A helical minibinder against a probable transaldolase

The starting design is a 67-residue minibinder with three helices. Its first helix lies across a mostly helical patch of the target, a probable transaldolase from Methanococcus vannielii, and its second helix covers one edge of that patch. All structures and binding effects described here are predicted by a model, and none is an experimental finding.

Target sequence: MKFFLDTANVEKIKEFNALGLVDGVTTNPSLIKKEGRDFYEVIKEICSIVKGPVSAEVIALDAEGMIKEAKELVKIAENVVIKIPMTKEGMKAVNILSKEGIKTNVTLIFSANQALLAAKAGATYVSPFVGRLDDIGQDGLLLISEIMQIFSAYGIETEVIVASVRHPIHVTESAKMGADVATIPFDVLDKLFNHSLTDIGIEKFLADWDAHLKR

Starting design: MELTEKDRRLLEKLIRSFYYIYRKKGPEEAERQFRRMLERFFRLRYGDADYEELIEEFMEEFRRFVR

The two are predicted to dock like this:
């Protein structure tokens, strides 16, 4: 499973990239706003740090506007992937961009049918959302299972990015299902390090070593 | 009959994709759904040939994976 970092925070991207944990980055308008930086400048900087895919999201709601924005965004760097919402207008844009060799990531996917339509339109990636389904009492991980069943059965090359990741269990279970990518907020990625038995073990080893040195 | 390397990799992914069904709905339902998917997979790629031995091979592989 590849790890993408779901942020526009350059300092956090550098931190986790130094650990070899960043295979790509996903951004969105809310993440860009949170950083208070110029959109094009922050995407350019992220692309200079990360060699893998960097998703940048279009703002236009109509296909013509989406395509226009996409063609400007891909000028930033080779590894820019155009992030497009799951709508009919979005799928018109994905189909055209795909025929031009521009890579796309279809976001705001909440059903297996939406993932299948995005794949058929020519998406490079689909980003099904797990945590937001959990919030309304649906099993978001069941959506990942369904998409992986369909894409495997038909040999669909579109990669699955598990998005709206909120808990370490979303990463573990998605990896067991064979999902291609998880895009992870940096605070959730920090939680992946943590286990009380690791902390207890370290404390014991240090105490035992101090006792050995004082013998 | 011989599987292509590509089809063998797709079947391995297909096995993994049913892990969550096994956990949520139990072994009987997961095996029933997986067998039906295998039959469809082989029919789409190899037509109406006899693939029962291949189905049982991958059913056994699935059972080993989820245990």

Below, residues numbered up to 67 belong to the binder, and those from 139 upward to the target. On the binder's first helix, Y20 rests against target L141, L142, S145 and M177 and hydrogen-bonds to D139. S17 sits against M148 and Q149, and L14 against Q149, S152 and A153. Y19 meets K176, while R23 and K24 form salt bridges with E173 and D139, respectively. From the second helix, M37, R40, F41, L44 and R45 gather around target A153 and Y154. Each mutant is compared with the parent sequence, the best design up to that point.

The first mutant, F42L with R45H, is about as likely to bind as the starting design, by the model. Both swaps lie in the second helix. Position 42 makes no lasting target contact with either side chain, and H45 keeps the arginine's hydrogen bond to the A153 backbone. Binder L14 loses its contact with A153, at no apparent net cost. The parent sequence stays.

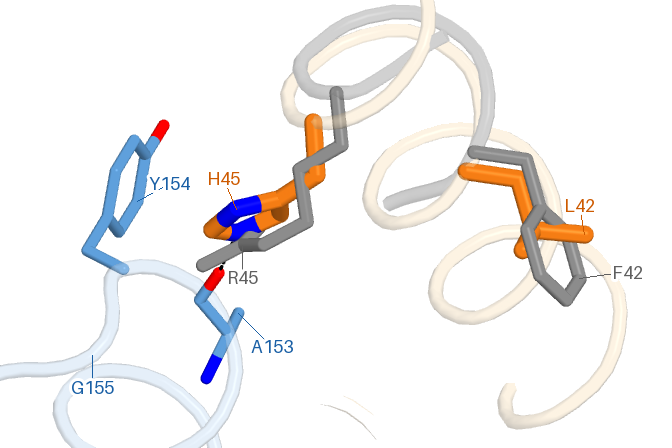
R45H and F42L are shown with target A153, Y154 and G155, with old side chains gray, new ones orange and target residues blue. In every panel, a dashed line is a polar contact in that particular model; the discussion ignores those that don't recur across predictions.

With R16Y and K24V in the first helix, the model finds the design less likely to bind. Position 16 shifts its contact from target G178 to M177. Valine at 24 only grazes D139 and L142, where lysine forms a salt bridge with D139, and binder R45 loses its hydrogen bond to A153. The missing charge pair is a plausible cause, though neither swap is tested alone. Both are dropped.

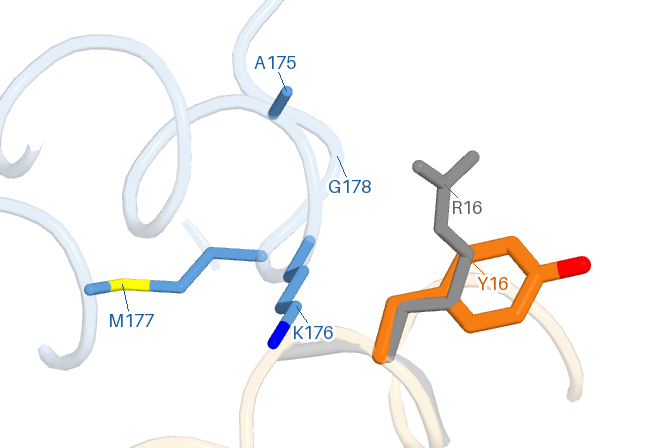
R16Y is shown beside target A175, K176, M177 and G178.

R23K with R40H gives a mutant that is more likely to bind, by the model. In the first helix, R23 pairs with target E173 but also brings its positive charge near K176. Lysine keeps the salt bridge and lies against E173 without that close approach, which may relieve repulsion. In the second helix, H40 preserves the hydrogen bond to Y154. Binder Y19 also gains a hydrogen bond to E173, while R45 loses its bond to A153. Both swaps enter the parent sequence.

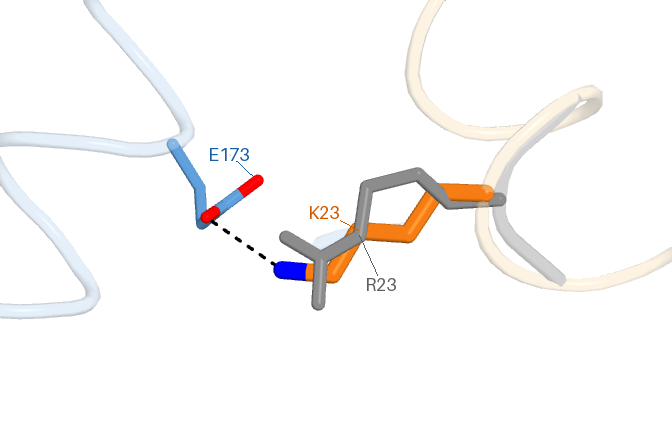
R23K is shown with target E173.

Y20H with K23F makes binding far less likely in the model, which cannot place the mutant reliably on the target. In the parent sequence, these first-helix positions supply the broad contact around L141, L142 and M177, the hydrogen bond to D139 and the salt bridge with E173. Histidine probably covers the nonpolar surface less well, and phenylalanine has no charge to offer E173. Neither is kept.

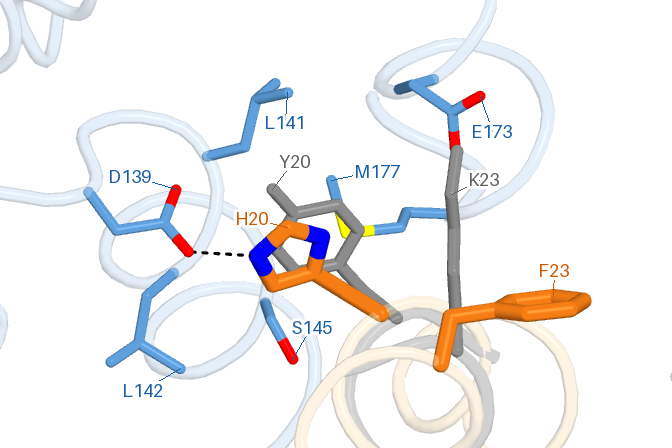
Y20H and K23F are shown with target D139, L141, L142, S145, E173 and M177.

The mutant carrying Y20F and F41P is far less likely to bind, by the model, and has no dependable bound position. Phenylalanine at 20 lacks the hydroxyl that can bond to target D139. Proline at 41 removes a ring that rests on A153 and may also distort the second helix, since it cannot donate a backbone hydrogen bond. Either could explain the loss, and both are discarded.

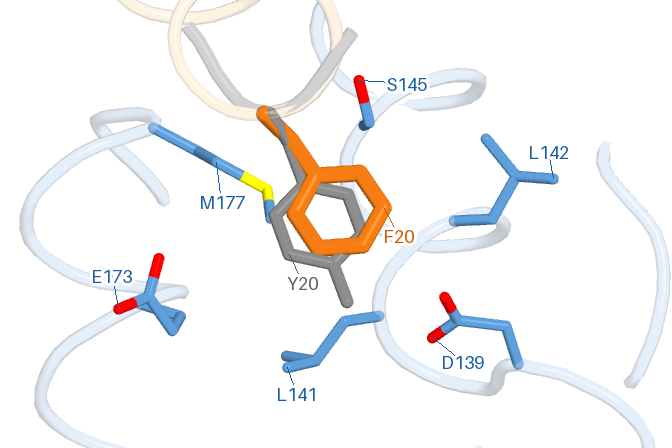
Y20F is shown among target D139, L141, L142, S145, E173 and M177.

For Y19E with F41Y, the model makes binding far less likely. Y19, in the first helix, hydrogen-bonds to target E173 and lies against E173 and K176. Glutamate still touches K176 but sets a negative charge beside E173. Y41 contacts A153 just as phenylalanine does, so repulsion at 19 is the likelier explanation. Elsewhere, binder Y20 trades contact with S145 for E173, and R45 regains its bond to A153. The parent sequence stands.

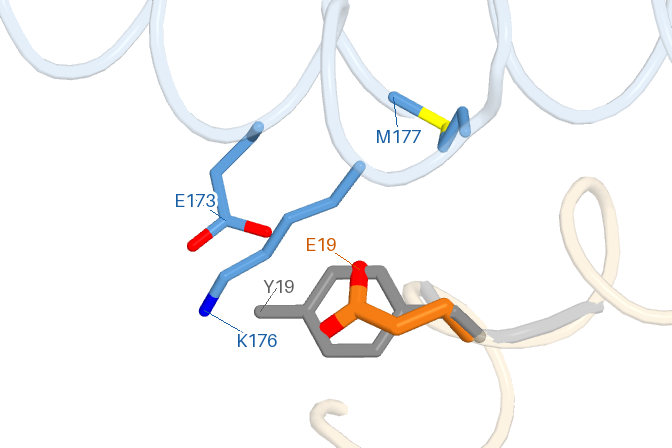
Y19E is shown with target E173, K176 and M177.

Combining R16E with Y19E leaves the design far less likely to bind, by the model. In the current parent sequence, R16 hydrogen-bonds to the backbone of target A175. Glutamate cannot donate such a bond, and E19 would again face the acidic E173. These are inferences from the parent's contacts, because the mutant settles into no clear arrangement. The swaps are dropped.

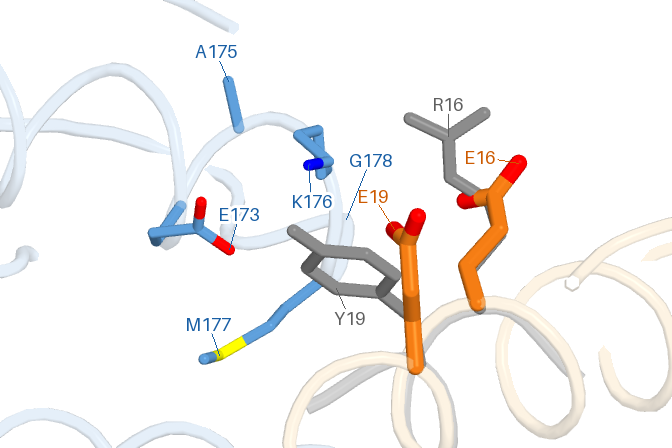
R16E and Y19E are shown with target E173 and A175 through G178.

K13Y and I21N, both in the first helix, yield a mutant the model finds far less likely to bind and cannot place with confidence. K13 only brushes target S152, and I21 only brushes L142, S145 and Q149, so lost contacts hardly explain the result. Tyrosine may crowd the target, or asparagine may weaken the binder's helix. Neither is carried forward.

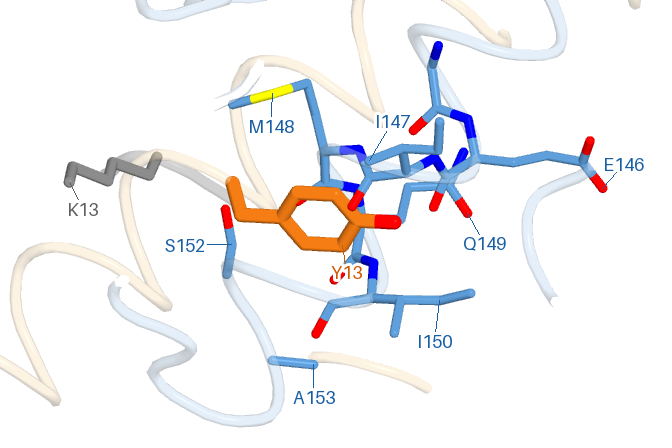
K13Y, laid onto the parent's pose, is shown with target S145 through I150, S152 and A153.

The pair L14S and Y19F is far less likely to bind, by the model, with no reliable complex to inspect. Serine is probably too small and polar to replace leucine against target Q149, S152 and A153. Phenylalanine keeps the ring at 19 but cannot hydrogen-bond to E173. The two effects cannot be separated, and the parent sequence is unchanged.

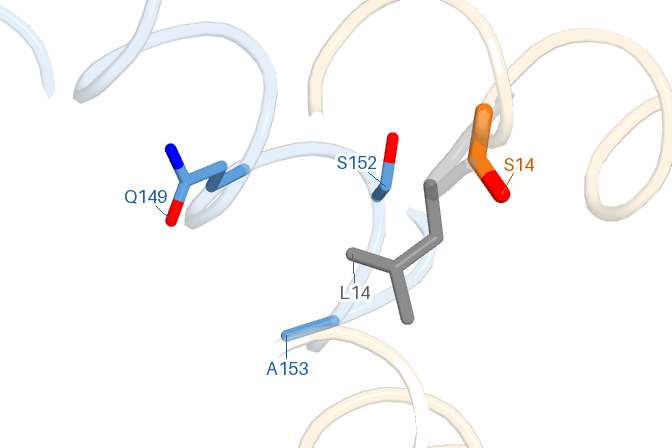
L14S is shown with target Q149, S152 and A153.

With Y19I and Y20H, binding is far less likely in the model, and the binder's placement is uncertain. The neighboring tyrosines together span the target from D139 and L142 to E173 and K176. Isoleucine has no polar tip and histidine has a shorter reach, so both packing and hydrogen bonding probably suffer. This mutant is set aside.

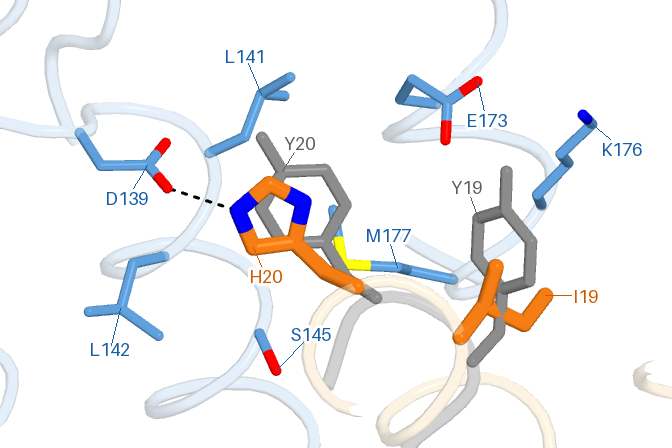
Y19I and Y20H are shown with target D139, L141, L142, S145, E173, K176 and M177.

The model finds K23N with L44V far less likely to bind and gives it no trustworthy position on the target. Asparagine is neutral and cannot replace the salt bridge with E173. In the second helix, valine is shorter than leucine and less suited to a helix, so it may lose the contact with target Y154. Both swaps are left behind.

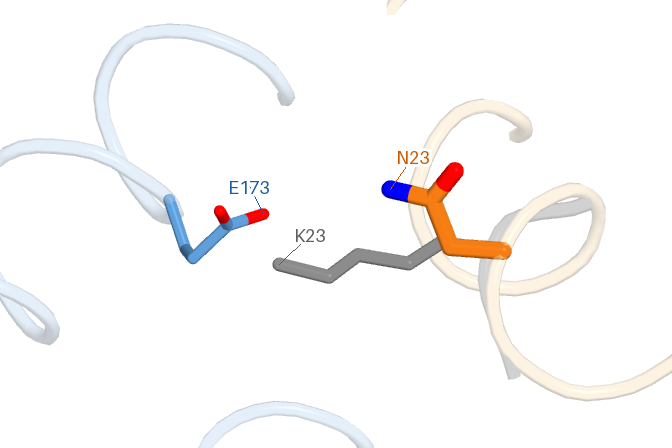
K23N is shown beside target E173.

S17Y with I21T is far less likely to bind, by the model, and no clear binding arrangement emerges. S17 sits close against target M148 and Q149 and makes a backbone hydrogen bond with S145, so there is probably no room for a tyrosine ring. Threonine also puts a polar group at 21, near L142. The parent sequence is retained.

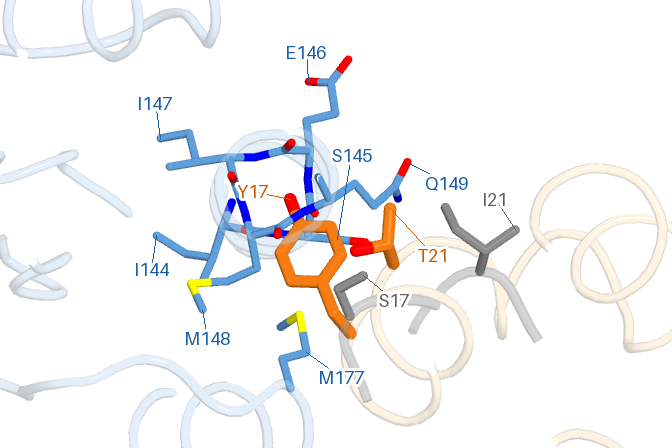
S17Y and I21T, laid onto the parent's pose, are shown with target I144 through Q149 and M177.

The swaps R16T and S17L make binding far less likely, according to the model, and leave the complex poorly defined. Threonine is probably too short to reach the target's A175 backbone as arginine does. Leucine, like tyrosine, adds bulk at 17, which again suggests a tight space, although each comes with a second swap. Neither change is kept.

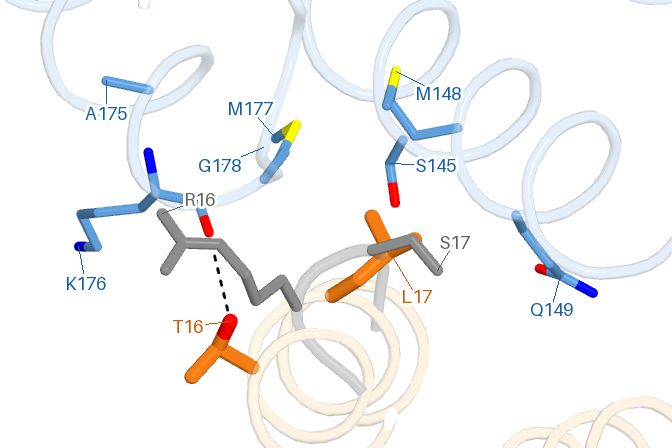
R16T and S17L are shown with target S145, M148, Q149 and A175 through G178.

A mutant with R45H and F65Y is more likely to bind, by the model. In this parent sequence R45 only skims target Y154, whereas H45 hydrogen-bonds to the A153 backbone. In the third helix, F65 lightly touches K176, and tyrosine adds a hydrogen bond to that residue's backbone. R45H brings no gain alongside F42L, but there it replaces an arginine already bonded to A153. Either new bond may help here, and both swaps join the parent sequence.

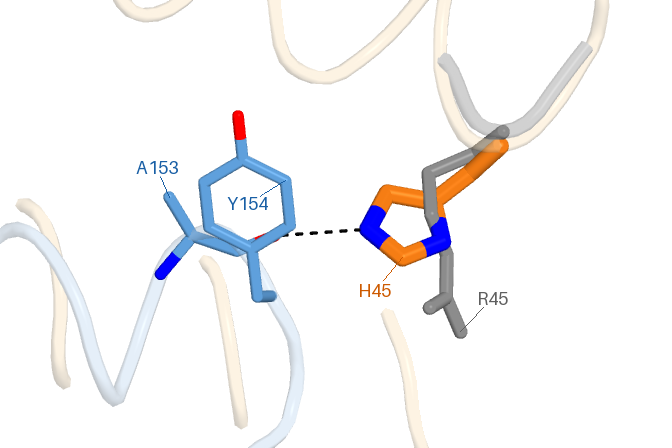
R45H is shown with target A153 and Y154.

With R16M and S17A, the design is more likely to bind in the model. Methionine gives up the hydrogen bond to target A175 but lies against M177 as well as G178. Alanine keeps the backbone hydrogen bond with S145 and the contacts with M148 and Q149. Being small, nonpolar and favorable to helices, it plausibly suits this close approach. Binder K13 gains a salt bridge with D180, while Y19 loses a hydrogen bond to K176. The gain belongs to the pair, and both swaps are carried forward.

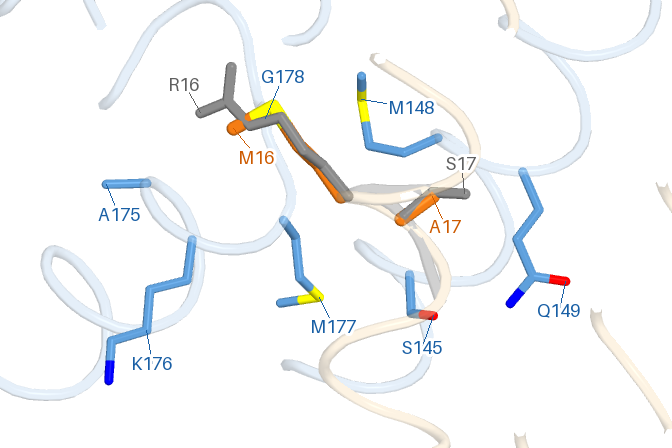
R16M and S17A are shown with target S145, M148, Q149 and A175 through G178.

E12T with E61K leaves the design about equally likely to bind, by the model. These positions, in the first and third helices, have no persistent target contact before or after, which probably explains why changing their charge matters so little. The parent sequence stays as it is.

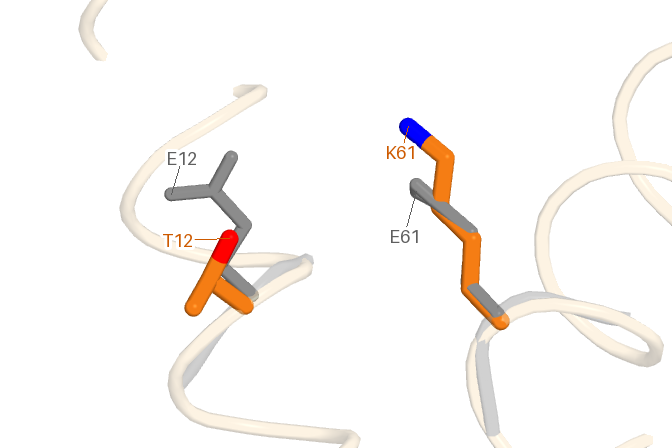
E12T and E61K are shown, with no target residue near enough to draw.

The best design overall carries R16M, S17A, R23K, R40H, R45H and F65Y. By the model, it is far more likely to bind than the starting design, and its interface is predicted with confidence.

Final design: MELTEKDRRLLEKLIMAFYYIYKKKGPEEAERQFRRMLEHFFRLHYGDADYEELIEEFMEEFRRYVR

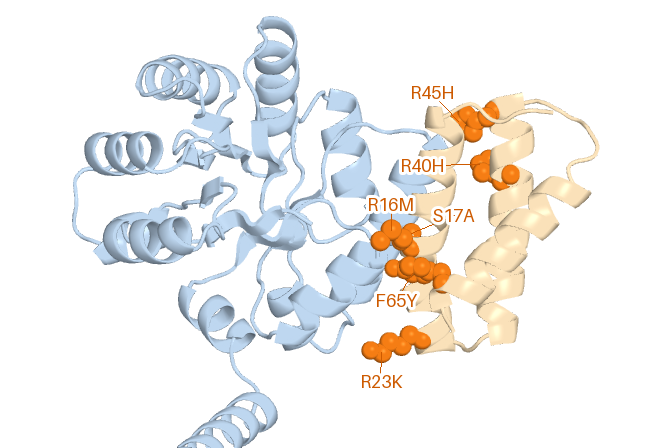
The final complex is shown with the target pale blue, the binder pale orange and the side chains that differ from the start as orange spheres.

The predictions favor a binder whose first helix carries most of the interface. That means tyrosines at 19 and 20 to pack and hydrogen-bond toward target E173 and D139, leucine at 14, and methionine at 16 paired with a small residue such as alanine at 17. Lysines at 13, 23 and 24 meet the target's D180, E173 and D139. In the second helix, the favored design sets nonpolar M37, F41 and L44 and hydrogen-bonding H40 and H45 around target A153 and Y154, while Y65 reaches the K176 backbone from the third.

Because the swaps come in pairs, the warnings for single positions are inferences. The predictions argue against bulk at 17, negative charge at 19, replacing either central tyrosine, removing the positive charge at 23 or 24, small polar residues at 14 or 21, and proline within the second helix.